Target, N-acetylmuramoyl-L-alanine amidase: MREATNYIVVHCSASPASAAHVDAKEIDRWHRKRGWLKIGYHFVITRDAVLQKGRDLDAPGAHVQGHNHEAIGICLVGGTKDDWKTPEDNFTHRQLALLHVILKELRSFYPKANIVGHWELDPKKACPVFDIRKYLADRPELAPVS

Starting binder, a 70-residue minibinder: MPPDYGFFRIVLRIFATLIVKYKGPQRKQLAELFKQFLEELRDSRNATEDELLEKFEDFQREFNKILDNQ

In silico complex, binder last:
């Protein structure tokens, strides 16, 4: 069981815009092949802006080493060029709008949680690739309640 | 985790909010889709989690189709 929610962490799947098959089931297959019990994220936002379930919300994630016991993980499908390696900000307006609404909903239940990109907790990562700091600055209602 | 909170409740709240705030011409159509979806959920007492997840994803795809048709 996840004992605290200090972070809401935004991730990408590191997959191309053209890879329409990538969804929660595909990511679950990737994570199981790595030896994990199941998908490490709590939420997935597909290329066509469908919100899909990952892990149960009260369960610890497997998405950010050292913080999984205190963090909700949200994964946007995308983030690379067709080589599956080179970072590319390729998220659709619908994906980013859906992200906004889920973050607003989660803020209502976790008023003090820090919303961060994966790279802010693991600086070797480019994830989620888009400018999460500017995204949040443009949406001040997502700021933690003091 | 709050005891009355889960993935399905979050999705329902998200789409209720989206419909209330939608300013385009399809708002009535979106609201009608959502009402029909809620009725289907009430009739789905024996559904498995996987069946419910599929219904929620199908609802979202229909919602998105309405937005795309303008």
């Amino acid at each position: 069981m996840r004992e605290a929610t200090n972070y809401i962490v935004v991730h990408c799947s590191a997959s191309p815009a053209s890879a329409a098959h990538v969804d929660a089931k595909e990511i679950d297959r990737w994570h199981r092949k790595r030896g994990w019990l199941k998908i490490g994220y709590h939420f997935v936002i597909t290329r066509d802006a469908v919100l899909q379930k990952g892990r149960d919300l009260d369960a610890p994630g497997a998405h950010v080493q050292g913080h999984n016991h205190e963090a909700i993980g949200i994964c946007l499908v995308g983030g690379t060029k067709d080589d599956w390696k080179t970072p590319e900000d390729n998220f659709t307006h619908r994906q980013l709008a859906l992200l906004h609404v889920i973050l607003k909903e989660l803020r209502s239940f976790y008023p003090k949680a820090n919303i961060v990109g994966h790279w802010e907790l693991d600086p070797k990562k480019a994830c989620p690739v888009f400018d999460i700091r500017k995204y949040l600055a443009d949406r001040p209602e997502l700021a933690p309640v003091s | 985790m709050p005891p009355d909170y889960g993935f399905f409740r979050i999705v329902l709240r998200i789409f209720a909010t989206l419909i209330v705030k939608y300013k385009g011409p399809q708002r009535k159509q979106l609201a009608e889709l959502f009402k029909q979806f809620l009725e289907e959920l009430r009739d789905s007492r024996n559904a498995t989690e996987d069946e419910l997840l599929e219904k929620f994803e199908d609802f979202q795809r229909e919602f998105n189709k309405i937005l795309d048709n303008q």

The site on the target has a helical face, from R94 to F109, beside strands carrying F43 and A49 to K53, with loop residues such as D48, D56 and L57 around them. The binder meets it mainly with helices 1 and 3. All structures and binding outcomes here are computed predictions, and none comes from an experiment. Each step edits the template, the best design so far, which stays in place until another scores above it.

What happens with R13K/L53D? The design is predicted to bind far more weakly. On binder helix 1, R13 forms a salt bridge with target E105, whereas lysine only rests against it. On helix 3, L53 lies against target K53, which the shorter aspartate hardly reaches. Either loss could matter, but lysine's long hydrocarbon stem may suit a greasy neighbor better than a short acid.

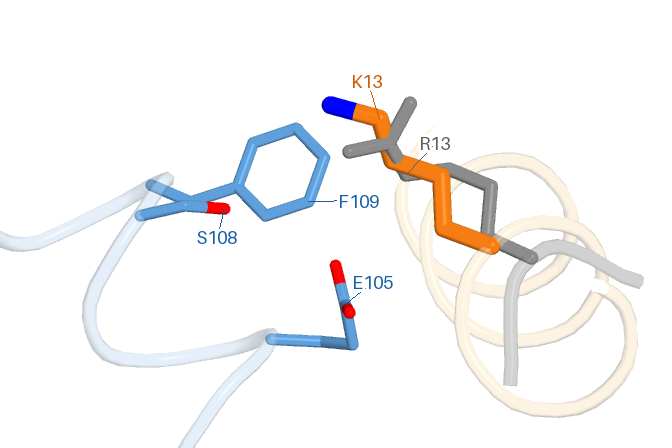
R13K beside target E105, S108 and F109, with the old side chain gray, the new one orange and target residues blue. Throughout, dashed lines are the polar contacts of just the one model drawn; only those that persist from model to model count as bonds in the text.

How does N64Q/L67F, on helix 3, compare? Predicted affinity is essentially unchanged, and the template stays. Glutamine keeps asparagine's hydrogen bonds to the backbone of target D48 and A49, as a similar amide can. Phenylalanine gives up leucine's contact with target R94, which suggests that this contact is dispensable.

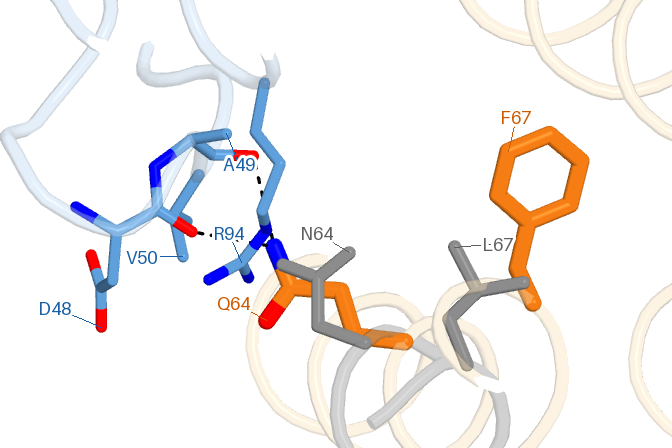
N64Q/L67F with target D48, A49, V50 and R94.

What about K21Q/Q60R? The pair is expected to reduce affinity sharply. Glutamine on helix 1 removes a positive charge near target K104, which ought to help. On helix 3, arginine keeps Q60's hydrogen bond to the target L51 backbone but no longer packs against that residue, and binder F7 loses target L51 and Q52. A poorer fit along the strand may be the cost.

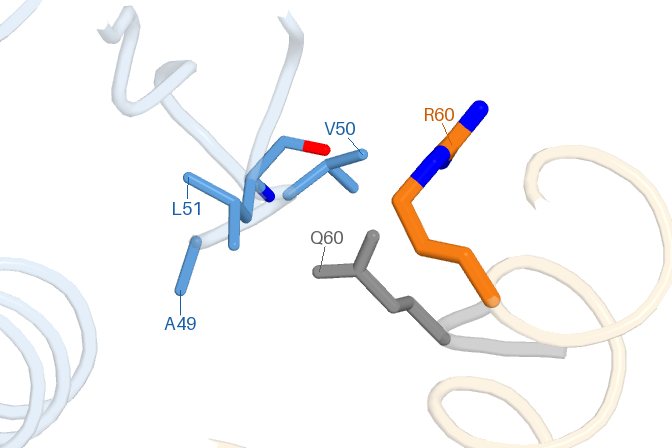
Q60R with target A49, V50 and L51.

Where does F7Q/R13Y take us? It scores far below the template. In the template, these helix 1 positions supply a ring nestled among target F43, L51, Q52 and K53, and the salt bridge to E105. The variant cannot be placed reliably on the target, so its contacts are unknown; removing both features at once may be too much.

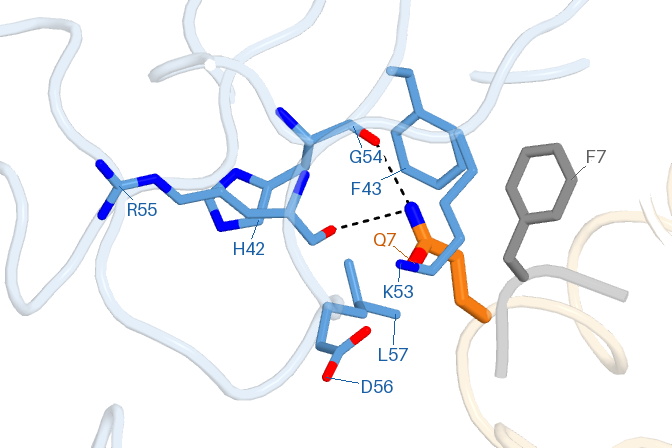
F7Q with target F43, K53, D56, L57 and their neighbors.

And M1V/Q60M? Weaker binding is predicted. Binder position 1, in the opening loop, makes no lasting contact in either form. Methionine at 60 still touches target V50, but loses both the packing on L51 and the hydrogen bond to its backbone. Glutamine seems suited to this strand because it can do both jobs.

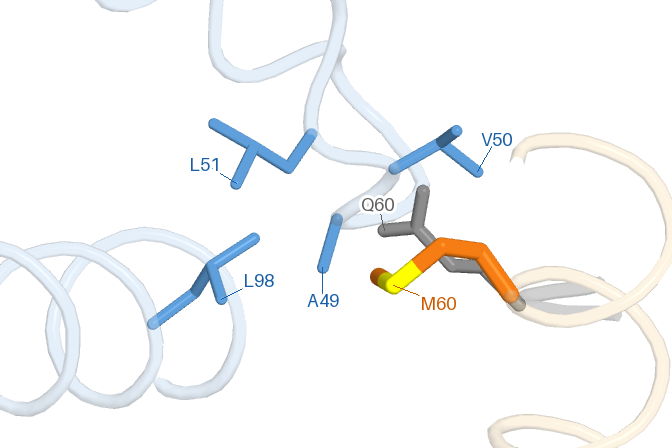
Q60M with target A49, V50, L51 and L98.

What does I10E/R13W do on helix 1? A large drop in affinity is expected. I10 only grazes target F43, L57, E105 and L106; glutamate reaches F109, but brings a negative charge into mostly oily surroundings near acidic E105. Tryptophan, meanwhile, cannot replace R13's salt bridge and scarcely meets E105. Both changes plausibly contribute.

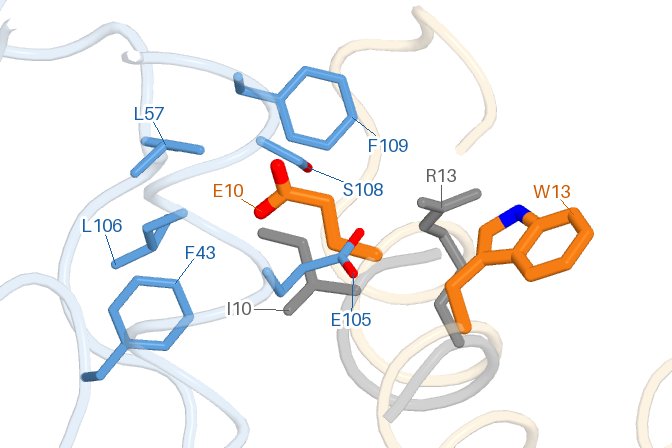
I10E/R13W with target F43, L57, E105, L106, S108 and F109.

How does helix 3 take E49V/R61K? The design scores below the template. Valine drops E49's salt bridge to target K53, and lysine fails to reproduce R61's bridge to target D48. Losing two charge pairs probably outweighs any relief from moving an acid away from target D56.

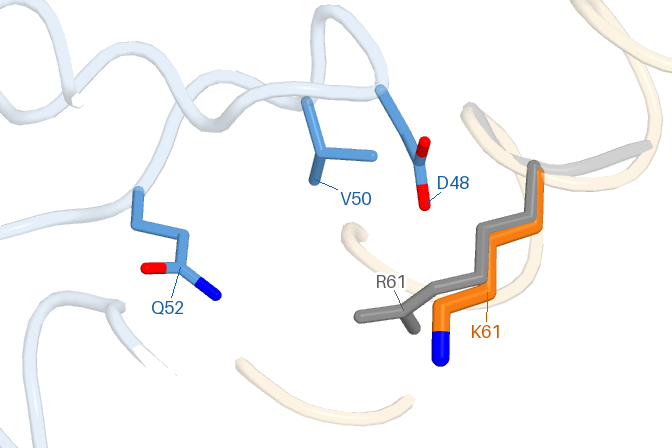
R61K with target D48, V50 and Q52.

What follows from M1F/I14Y? Binding is predicted to be much weaker. Position 1 again stays off the target. On helix 1, I14 sits against target V101 and I102, while tyrosine shifts to L98 and V101, and binder L18 loses its hold on V101. The large ring may prevent the two helices from lying close together.

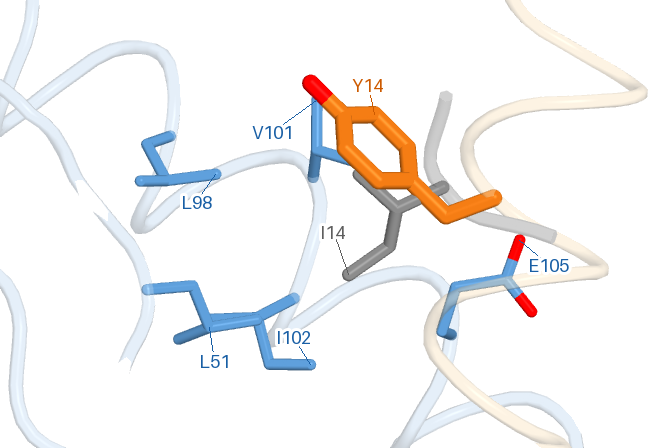
I14Y with target L51, L98, V101, I102 and E105.

What of M1D/E57K? It scores about level with the template and is not kept. Position 1 remains free. On helix 3, E57 lies on target V50 and Q52 and hydrogen-bonds to Q52, whereas lysine merely brushes V50. Those contacts may be inessential, or new ones from binder D4 to target K53, D56 and L57 may compensate.

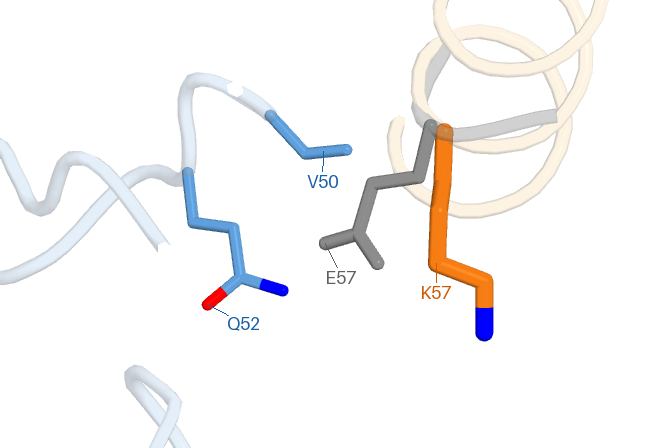
E57K with target V50 and Q52.

How does F7K/E57D fare? It is expected to reduce affinity. Aspartate preserves E57's contacts, which directs suspicion to position 7. Lysine there gains a salt bridge to target D56 but abandons F43, L51 and Q52. An exposed charge pair is apparently poor payment for a well-seated ring.

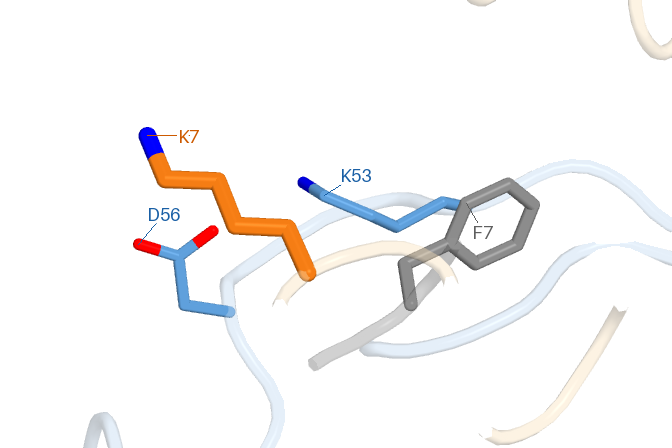
F7K with target K53 and D56, the old binder laid onto the new pose.

What comes of Y5P/I14A? The design is predicted to bind more tightly and becomes the template. In the opening loop, proline keeps tyrosine's contact with target F109 and adds L57. Neighboring binder D4 gains a salt bridge to target R2, contact with D58 and a hydrogen bond to Y110. Alanine at 14 keeps V101 but loses I102. Proline may steady the loop and alanine may let the helix settle closer, though neither is tested alone.

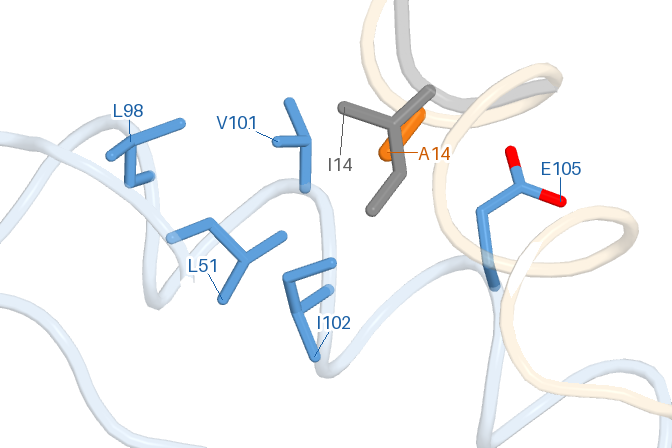
I14A with target L51, L98, V101, I102 and E105.

What does F7Y/R13K do to this template? Expected affinity hardly moves, so neither edit is kept. Tyrosine retains target F43 and K53, and exchanges contact with Q52 for a hydrogen bond to the K53 backbone. Lysine loses R13's salt bridge to E105, along with the F109 contact and S108 hydrogen bond it makes in this template. So R13K is tolerable in this setting, perhaps offset by tyrosine, and L53D becomes the likelier culprit in the first step.

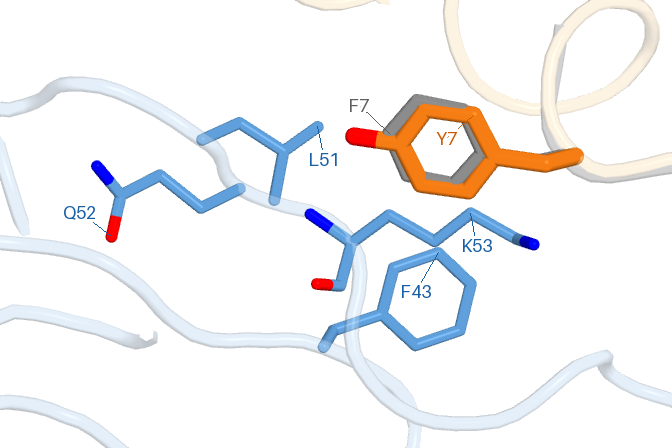
F7Y with target F43, L51, Q52 and K53.

And T17H/L67W? This pair scores below the template. On helix 1, T17 hydrogen-bonds to target E105; histidine turns instead to V101 and K104, bonding with K104. Tryptophan still touches target R94, but the backbone hydrogen bond there goes, as does binder R13's bond to target S108. Disturbed polar contacts along the target helix may explain the result.

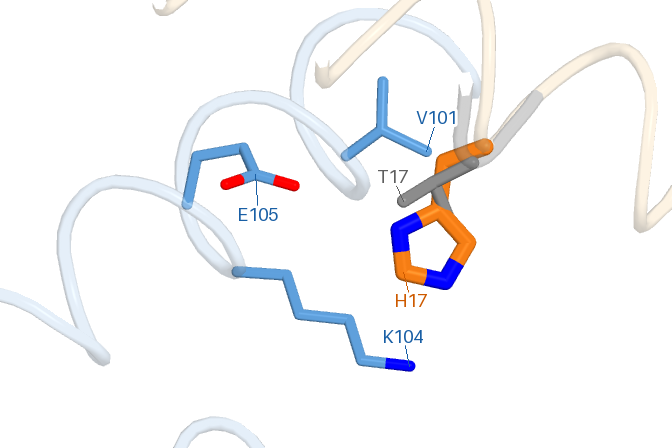
T17H with target V101, K104 and E105.

What is the effect of E49R/R61K? The prediction is weaker binding. Arginine at 49 pairs with target D56, but now puts a positive charge beside K53, the glutamate's former partner. Lysine at 61 again loses the bridge to target D48. Because R61K appears in both this step and E49V/R61K, it could account for either result.

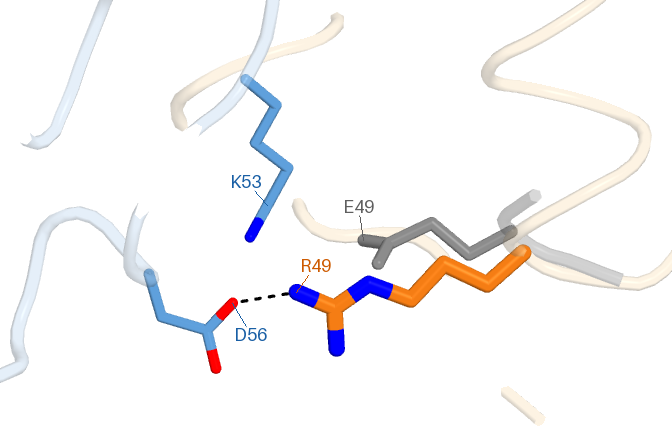
E49R with target K53 and D56.

How about E49Q/L67E? It is expected to lower affinity. Glutamate at 67 gains a salt bridge to target R94, while neutral glutamine at 49 loses the one to K53. Binder I10 also slips from target E105, L106 and F109. With R61 intact this time, the result strengthens the case for an acid at 49 without isolating it.

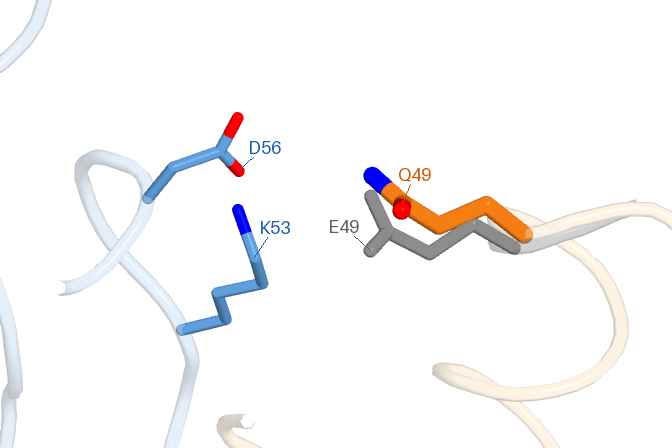
E49Q with target K53 and D56.

What does helix 1 make of A14E/L18A? The design scores well below the template, by a wide margin. Glutamate puts a charge against oily target L98 and V101, and alanine at 18 no longer reaches V101. Binder F15 loses target L98, and T17 loses its bond to E105. This stretch seems to need close, nonpolar packing.

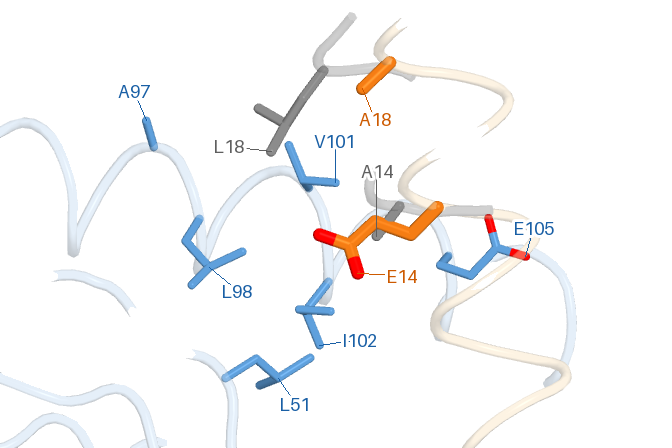
A14E/L18A with target L51, A97, L98, V101, I102 and E105.

What happens with V11A/Q26V? The pair is expected to enhance affinity, and both edits enter the template. On helix 1, alanine only skims target L51, where valine pressed against it. Yet binder F7 regains L51, A14 reaches I102 and T17 reaches V101, as though a smaller side chain lets its neighbors approach. Position 26, on helix 2, has no stable target contact before or after, so the contacts cannot explain any part it plays.

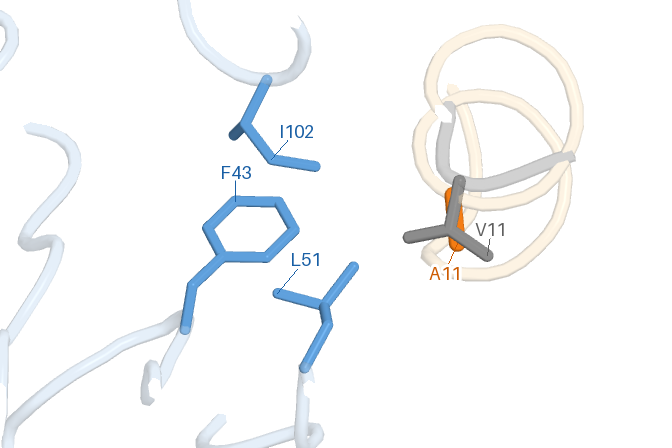
V11A with target F43, L51 and I102.

The best design overall carries Y5P/V11A/I14A/Q26V. It is predicted to bind more tightly than the start, with a confidently modelled interface.

Final binder: MPPDPGFFRIALRAFATLIVKYKGPVRKQLAELFKQFLEELRDSRNATEDELLEKFEDFQREFNKILDNQ

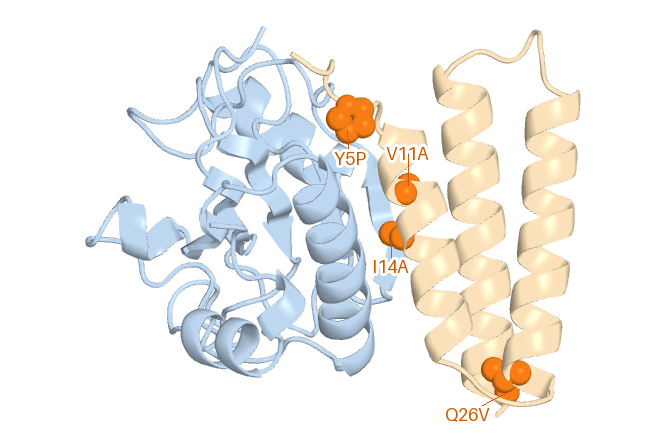
The whole final complex, with the target pale blue, the binder pale orange and side chains that differ from the start as orange spheres.

What, then, does this target want? Since every step changes two residues, the lessons are inferences. The predictions favor an aromatic ring at binder position 7 against target F43 and K53, and nonpolar side chains at 10, 15 and 18 along the target helix. Between them, they favor small residues at 11 and 14, and in the opening loop a proline at 5 with D4 reaching target R2 and Y110. Target E105 is met by binder R13 and T17, although lysine at 13 can be tolerated.

On helix 3, the predictions favor glutamine at 60 and an amide at 64 to bond with the target backbone, leucine at 53 and glutamate at 49 against target K53, and arginine at 61, which pairs with target D48 in earlier templates. Positions 1 and 57 appear more forgiving. The changes to avoid are bulk or charge at 14, an acid at 10 or 53, and loss of the ring at 7, even in exchange for a new salt bridge.